Editing an antibody Fv against a winged helix-turn-helix domain

The starting design is an antibody Fv set against a winged helix-turn-helix domain-containing protein from Colwelliaceae.

Target: MSLQRHKGKQQVTVMGSLSICKGSRQVKVDKQEVNLTSLEFNLLTLLMKHSPELLPRASIIKQLFHGAEHKQQVINIHISNLRKKLQHYSSGLSIQAMRGQGYYLVVEKSPL

Starting design: VH: DVQLQESGPSLVKPSQTLSLTCSVTGDSFASRSWSWIRKFPGNRLEYMGYVLYDDETAYNPSLKSRISITRDTSKNQYYLDLNSVTTEDTATYYCANFNLAYWGQGTLVTVSA VL: DIVLTQSPATLSVTPGNSVSLSCRASQSVGNSLHWYQQKSHESPRLLIKYASTRESGIPSRFRGRGRGTRFRLSINSVETEDFGMYFCQQNSSFPPTFGGGTKLEIK

Folding the sequences together gives this model.
Amino acid sequence: MSLQRHKGKQQVTVMGSLSICKGSRQVKVDKQEVNLTSLEFNLLTLLMKHSPELLPRASIIKQLFHGAEHKQQVINIHISNLRKKLQHYSSGLSIQAMRGQGYYLVVEKSPL
Amino acid sequence: DVQLQESGPSLVKPSQTLSLTCSVTGDSFASRSWSWIRKFPGNRLEYMGYVLYDDETAYNPSLKSRISITRDTSKNQYYLDLNSVTTEDTATYYCANFNLAYWGQGTLVTVSA
Amino acid sequence: DIVLTQSPATLSVTPGNSVSLSCRASQSVGNSLHWYQQKSHESPRLLIKYASTRESGIPSRFRGRGRGTRFRLSINSVETEDFGMYFCQQNSSFPPTFGGGTKLEIK
């Protein structure tokens, strides 16, 4: 499984049960649409880019908050909200935390 | 599948630096993150630290800043340096991927005068 | 650090019988608790990830359950190849930590 980049705004990136259309900002889990805020979408995209590796908190600040260090305090809230929305739809998706260090997306095929 | 292989000295004198290499085959080295773990006599396992795909590191505080983990993507290798070793650093050292699913075979390092 | 306490330290079992191993965490680890087997002169082998998901190639007689602070690994109808050390490991808080292990031995 891999994150793929395609030309054009209509390309769909698929990772396990998760699919994202970058141009329309449409997110689907198990082919069902999931409504994300703009920040949640950007966060998910960044998690997908590095999955299954750790996405450090510093990288989140740099890339999603333009280096605004005062936003570090709310990262956990945004991760929690995103996690709740994704966990309703698929057992193969989870956002894992390494407390104090960062987060990573685990995307598993339907193993069981 | 990913294969990892530790290499380096099996005997190190106290106060020296222990230096190990992990060679990785069968996967995309540069886009992944890597760990070092050690197992002491008596079966106690200790996570030592990681190096991420972007060279960010984190180390177990128990190592008191004696540890450095680095990588060389041109060689598909990452490294452990442990400074100022004592006999208490005698252990089997393992390299592994970030989520600890793939492990090397381990290399015993004895610290002895 | 999160301390993982495994019990019992040693389990003696006749092949064909079933066993259950315990791992208790000093604080919640959610489902970020993993089980490893290590036989003599081998590296650790991942058995169960995220409390209950078997790693690819692991026999169905291995089952994990639990969440939060209390976890168990069950082995139904133990086979002779199952003897060795079993470790739990948490990845919820840095540094990751391991339990002290349970030795599964014949008889």
């Amino acid at each position: 499984m891999s994150l793929q980049r395609h030309k054009g705004k209509q390309q769909v990136t698929v990772m396990g049960s998760l699919s994202i259309c970058k141009g329309s900002r449409q997110v689907k889990v198990d082919k069902q649409e999931v409504n994300l805020t703009s920040l949640e979408f950007n966060l998910l995209t960044l998690l997908m880019k590095h999955s299954p590796e750790l996405l450090p908190r510093a990288s989140i600040i740099k890339q999603l908050f333009h280096g605004a260090e005062h936003k570090q305090q709310v990262i956990n809230i945004h991760i929690s909200n995103l996690r709740k929305k994704l966990q309703h739809y698929s057992s193969g998706l989870s956002i894992q935390a390494m407390r104090g260090q960062g987060y990573y997306l685990v995307v598993e095929k339907s193993p069981l | 599948d990913v294969q990892l292989q530790e290499s380096g000295p099996s005997l190190v004198k106290p106060s020296q630096t222990l230096s190990l290499t992990c060679s990785v085959t069968g996967d995309s080295f540069a886009s992944r993150s890597w760990s070092w773990i050690r197992k002491f006599p008596g079966n106690r396992l200790e996570y030592m630290g990681y190096v991420l795909y972007d060279d960010e590191t984190a180390y177990n505080p128990s190592l008191k800043s004696r540890i450095s983990i680095t990588r060389d993507t041109s060689k598909n290798q990452y490294y452990l340096d442990l400074n100022s070793v004592t006999t208490e650093d005698t252990a089997t050292y393992y390299c592994a991927n970030f989520n600890l699913a793939y492990w090397g075979q381990g290399t015993l390092v004895t610290v002895s005068a | 650090d999160i301390v993982l306490t495994q019990s019992p330290a040693t389990l003696s079992v006749t092949p064909g019988n079933s066993v259950s191993l315990s791992c208790r965490a000093s604080q919640s680890v959610g489902n970020s608790l993993h089980w490893y087997q290590q036989k003599s002169h081998e590296s650790p082998r991942l058995l169960i990830k995220y409390a209950s998901t078997r790693e690819s190639g692991i026999p169905s007689r291995f089952r994990g359950r639990g969440r939060g602070t209390r976890f168990r690994l069950s082995i139904n109808s133990v086979e002779t190849e199952d003897f060795g050390m079993y470790f739990c490991q948490q990845n919820s808080s840095f540094p990751p930590t391991f339990g002290g292990g349970t030795k599964l031995e014949i008889k």

Numbering is sequential along each chain, and binder residues are marked VH or VL. VH covers the target's Glu53–Pro56 loop and neighbouring helical His50. VL lies across strand residues Gln96, Met98, Gln101, Tyr104 and Val106, and loop residue Arg99. Both chains reach Met98. All structures and outcomes here are computed predictions, untested by experiment.

1. VL N91L replaces a CDR-L3 asparagine that hydrogen-bonds to target Tyr104. Predicted binding improves, and the variant becomes the current lead. Leu91 gives up the bond and rests against target Met98. Covering this nonpolar side chain is probably worth more than the polar contact.

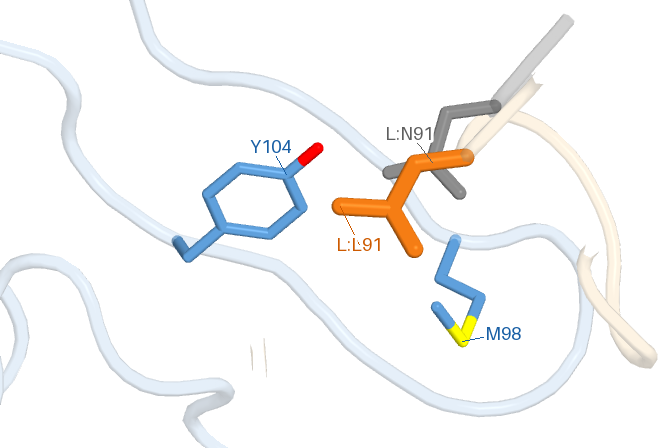
VL N91L beside target Met98 and Tyr104, with the old side chain gray, the new one orange and target residues blue. Throughout, dashed lines are the polar contacts of just the one model drawn; the text goes by what most predictions agree on, which may be fewer bonds.

2. VL S32P alters a CDR-L1 serine that grazes target Gln96 and Tyr104. Following this edit, the target is expected to be bound less well than by the current lead. Proline retains only the faint Gln96 contact. It lacks a hydroxyl and restricts the backbone, either of which may matter.

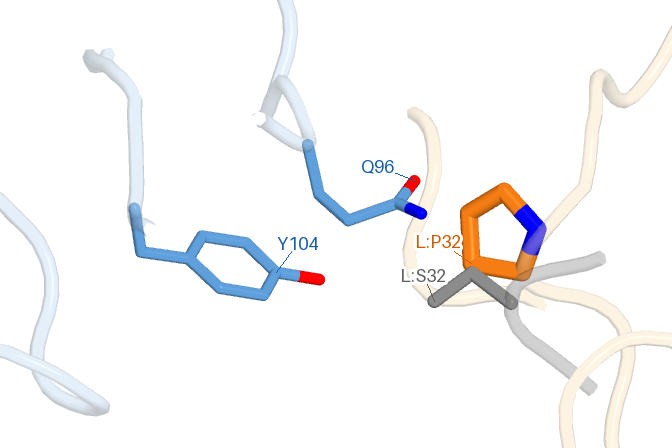
VL S32P with target Gln96 and Tyr104.

3. VL F94I changes a CDR-L3 phenylalanine lying against target Met98 and Gln101. Predicted affinity is far lower, and no reliable bound structure emerges. In this background the smaller, branched side chain may fill the space poorly, though there are no contacts to confirm it.

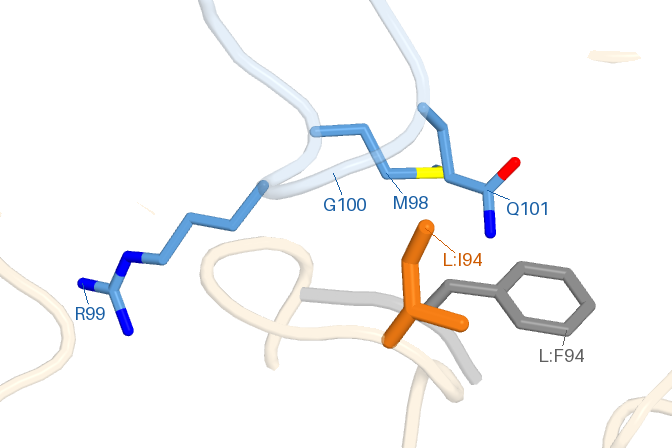
VL F94I overlaid on the lead's pose, with target Met98, Arg99 and Gln101.

4. VH R32S shortens a CDR-H1 arginine that lies along target Glu53. When it is introduced, modelled binding declines sharply and the Fv cannot be placed with confidence. Serine presumably lacks both the reach and the positive charge that suit this glutamate.

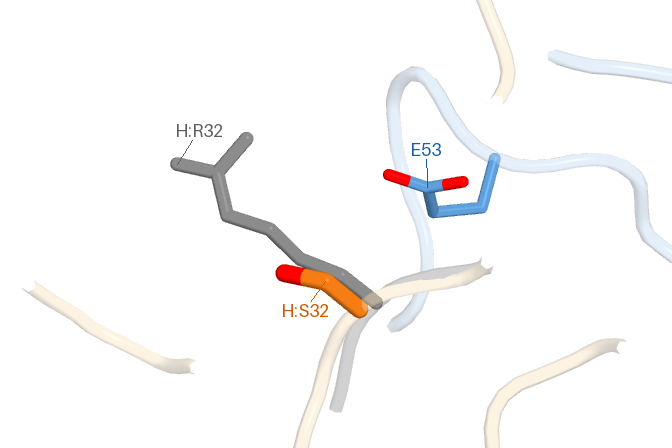
VH R32S overlaid on the lead's pose, with target Glu53.

5. VH S31Q lengthens the adjacent serine, which only brushes target Glu53. The Fv is predicted to bind about as strongly as before, so the edit is not kept. Glutamine makes the same marginal contact, suggesting a peripheral position.

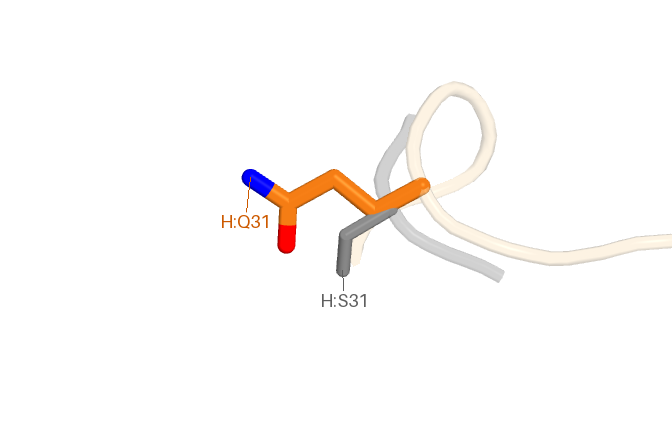
Close-up of VH S31Q, with no target residue near enough to draw.

6. VH S33H + D54Y changes a CDR-H1 serine that hydrogen-bonds to target Glu53 through backbone and side chain, and a CDR-H2 aspartate that skims target Pro56. Predicted binding suffers greatly, leaving no dependable pose. Histidine could crowd Glu53, but this variant cannot separate the two edits.

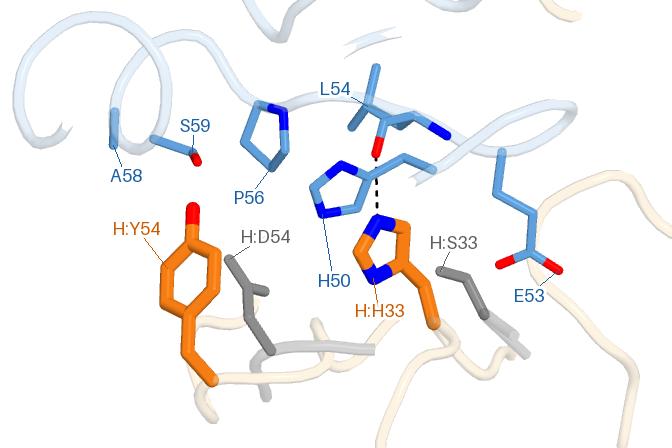
VH S33H + D54Y with target His50, Glu53, Leu54, Pro56 and Ser59.

7. VL S92Q replaces a CDR-L3 serine that, in the current lead, bonds to target Arg99 through both backbone and side chain. The target is expected to be bound less well. Glutamine preserves only the backbone-to-backbone bond, probably because it is too long to stand in for the hydroxyl. A new salt bridge between VH Arg32 and target Glu53 does not compensate.

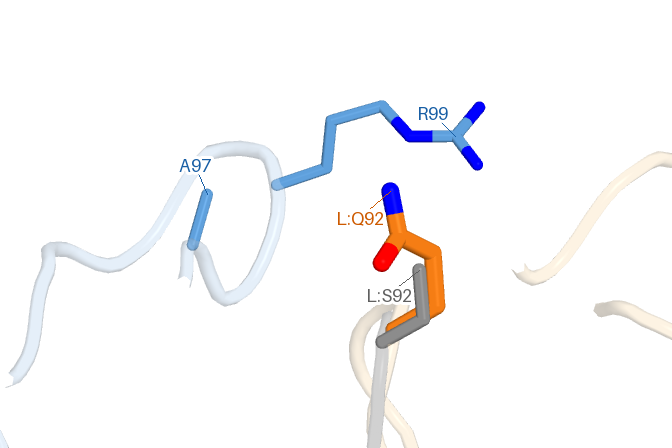
VL S92Q with target Ala97 and Arg99.

8. VH Y53H alters a CDR-H2 tyrosine that sits against target His50 and Glu53 and hydrogen-bonds to the Leu54 backbone. Computed affinity is lower. Histidine touches and bonds to His50 but loses the other two contacts, while VH Glu56 leaves target Pro56. VH Arg32 again forms its salt bridge, and VL Tyr50 meets target Tyr104, yet tyrosine's longer reach seems more valuable.

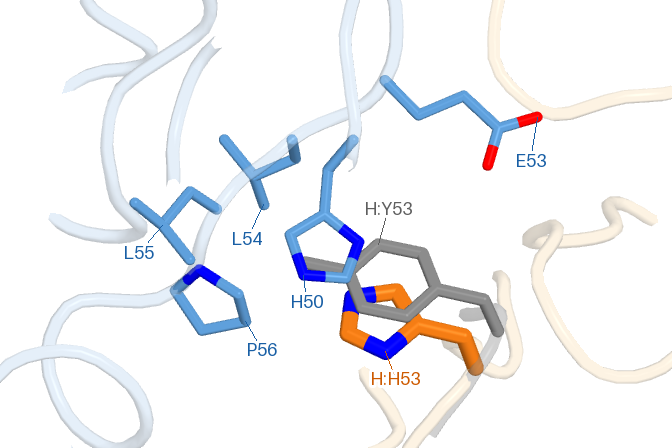
VH Y53H with target His50, Glu53, Leu54 and Pro56.

9. VH D54Y, now alone, replaces the aspartate skimming target Pro56. Modelled binding declines. Tyrosine lies against target Pro56 and Ser59 and bonds to Gln63, and the VH Arg32 salt bridge appears. However, VH Tyr53 trades its bond to the target Leu54 backbone for one to His50, so the bulky ring may disturb a useful neighbour. The loss is milder than in variant 6, suggesting that S33H contributed there.

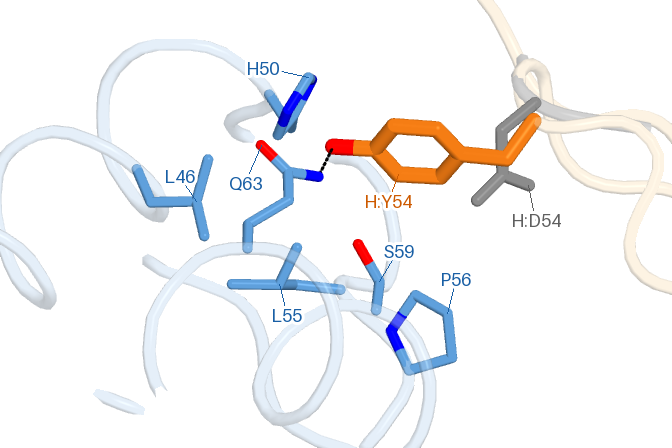
VH D54Y with target His50, Pro56, Ser59 and Gln63.

10. VH R32D reverses the charge of the arginine lying along target Glu53. The Fv is predicted to bind far more weakly, with no trustworthy pose. Aspartate is short, like the serine tried earlier, and probably also repels the glutamate.

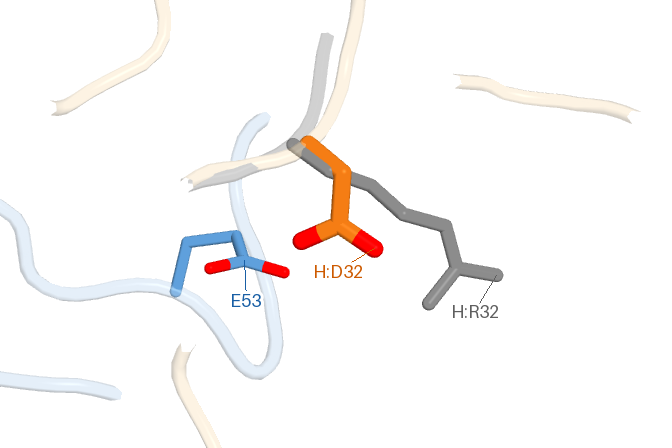
VH R32D overlaid on the lead's pose, with target Glu53.

11. VH Y50K + VL S92Y changes a CDR-H2 tyrosine that contacts target Leu54 and bonds to Gln101, along with the serine bonded to target Arg99. Predicted binding suffers severely, and the complex is too uncertain to interpret. Losing the VH ring or crowding Arg99 could each be responsible.

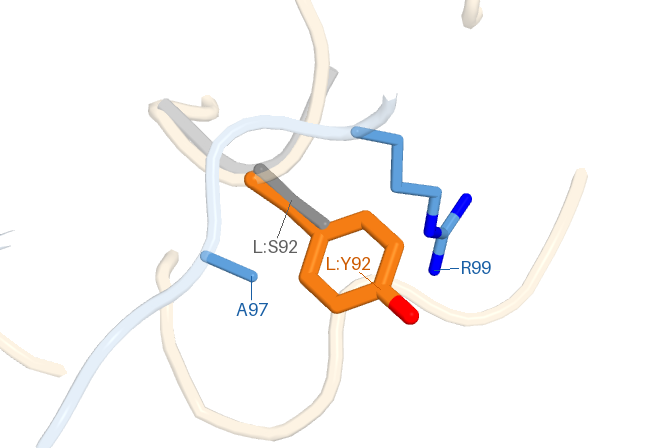
The VL S92Y edit overlaid on the lead's pose, with target Ala97 and Arg99.

12. VL N31D puts an acid in place of a CDR-L1 asparagine that hydrogen-bonds to target Gln96. The target is expected to be bound far less well. Aspartate loses the bond and scarcely reaches Gln96. Although similar in shape, it lacks the amide's hydrogen-bond donor and may be repelled by nearby target Glu108.

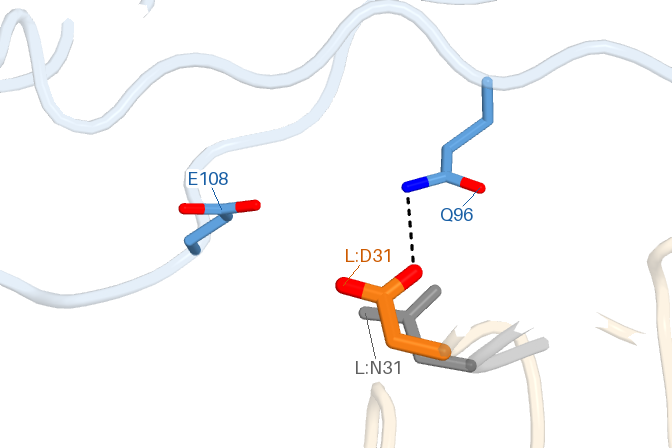
VL N31D with target Gln96 and Glu108.

13. VL F94R replaces the phenylalanine against target Met98 and Gln101. Computed affinity is much lower, and no credible pose results. A charged side chain probably suits the methionine poorly, especially with positive target Arg99 nearby.

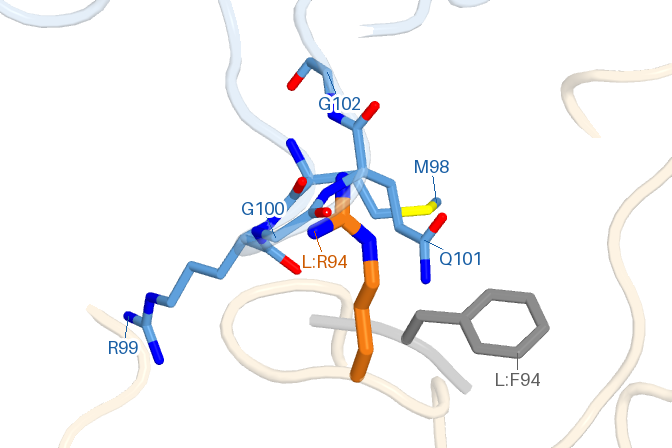
VL F94R overlaid on the lead's pose, with target Met98, Arg99 and Gln101.

14. VH D54T returns to the aspartate skimming target Pro56. Modelled binding improves, and this variant becomes the current lead. Threonine touches target Pro56 and Ser59 only lightly. Across the interface, VL Asn31 gains a hydrogen bond to target Glu108, and VL Tyr50 settles against that residue. A small, neutral side chain may shed the charge without tyrosine's bulk, but local contacts do little to explain the gain.

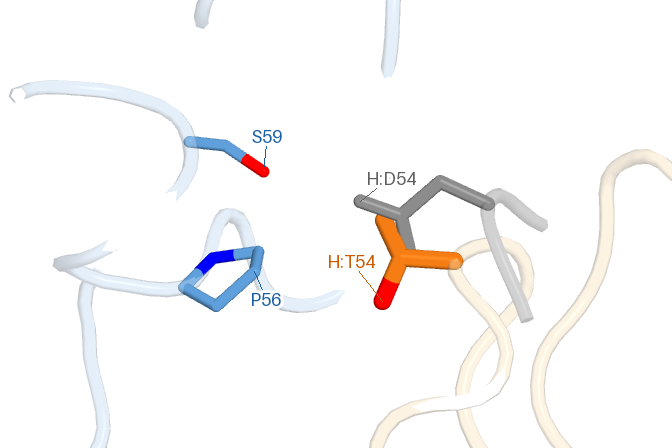
VH D54T with target Pro56 and Ser59.

15. VL Y50R + F94I changes the CDR-L2 tyrosine against target Gln96, Val106 and Glu108, and the phenylalanine against Met98 and Gln101. The Fv is predicted to bind more strongly, and both edits pass into the current lead. Arg50 keeps the Gln96 and Val106 contacts and forms a salt bridge with Glu108, while Ile94 retains both of phenylalanine's partners. VH Tyr50 shifts from target Leu54 to Met98, which VL Pro96 also joins. VH Phe98 loses contact with target Tyr104, and VL Asn31 loses its Glu108 bond. The salt bridge plausibly helps, but Y50R is never tried alone and the background has changed since variant 3. Isoleucine's suitability evidently depends on its context.

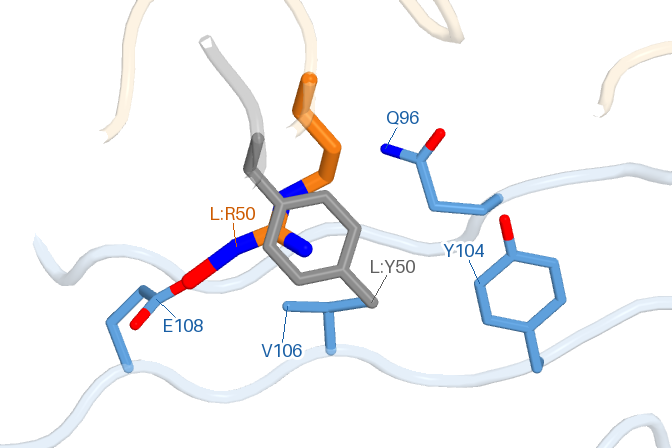
The VL Y50R edit with target Gln96, Tyr104, Val106 and Glu108.

16. VH R32Y substitutes an aromatic ring for the arginine along target Glu53. Predicted binding suffers, though less than with serine or aspartate. Tyrosine still lies against Glu53, suggesting that size preserves the contact while positive charge adds something further.

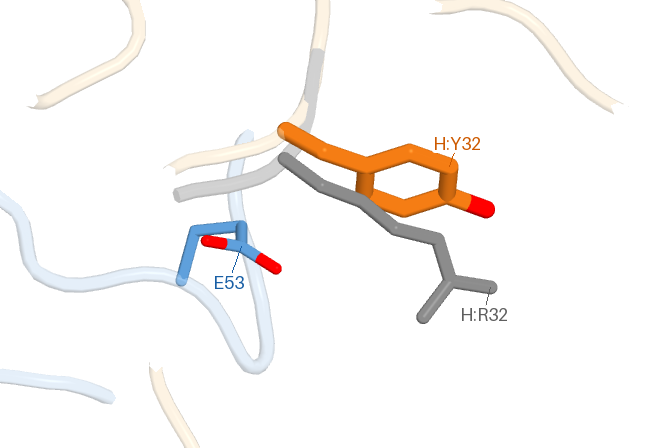
VH R32Y with target Glu53.

17. VL S93D changes a CDR-L3 serine resting against target Arg99. The target is expected to be bound about as well as by the current lead, which is retained. Aspartate keeps the contact and adds a salt bridge to Arg99, but VL Ile94 loses target Gln101. These changes may cancel.

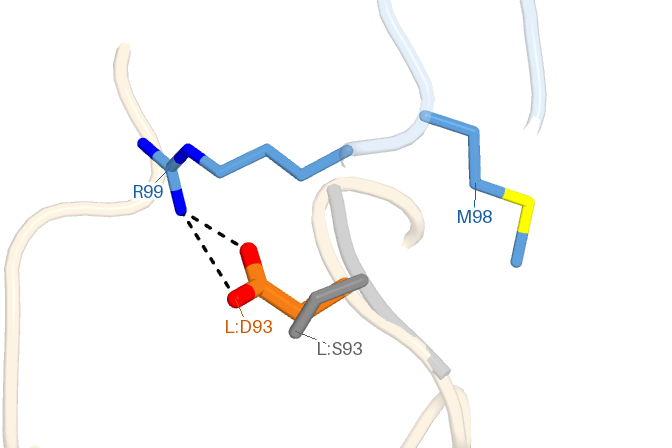
VL S93D with target Met98 and Arg99.

The best design overall is variant 15, carrying VH D54T and VL Y50R + N91L + F94I. Its interface is modelled with confidence, and its predicted binding is far better than that of the starting design.

Final design: VH: DVQLQESGPSLVKPSQTLSLTCSVTGDSFASRSWSWIRKFPGNRLEYMGYVLYTDETAYNPSLKSRISITRDTSKNQYYLDLNSVTTEDTATYYCANFNLAYWGQGTLVTVSA VL: DIVLTQSPATLSVTPGNSVSLSCRASQSVGNSLHWYQQKSHESPRLLIKRASTRESGIPSRFRGRGRGTRFRLSINSVETEDFGMYFCQQLSSIPPTFGGGTKLEIK

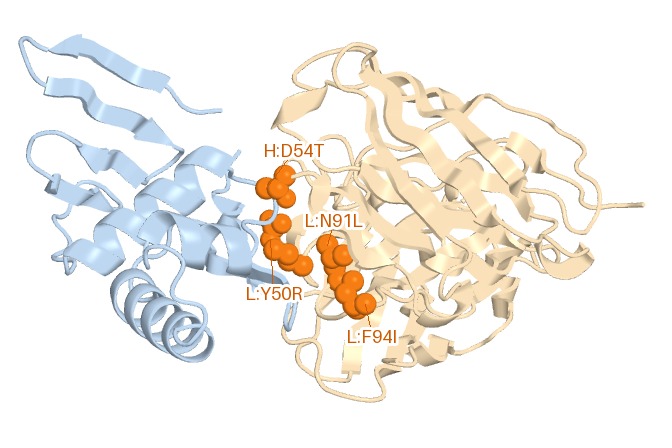
The final complex, with the target pale blue, the binder pale orange and side chains that differ from the start as orange spheres.

The predictions favor a largely nonpolar enclosure for target Met98, built from VL Leu91, Ile94 and Pro96 with VH Tyr50 and Phe98. VL 94 appears to need a hydrophobic residue, with isoleucine acceptable only in the later background. Around the target's Glu53–Pro56 loop, they favor a long, positive residue at VH 32, serine at VH 33, tyrosine at VH 53 to reach the Leu54 backbone, and a small, neutral residue at VH 54.

On the VL side, they favor an amide at position 31 for target Gln96, serine at 92 for Arg99 and, as part of a paired edit, arginine at 50 for Glu108. VH 31 and VL 93 tolerate the edits tried without benefiting. They disfavor acids near target Glu53 or Glu108, arginine at VL 94, proline at VL 32, and added bulk at VH 54 or VL 92, even when an edit brings new contacts.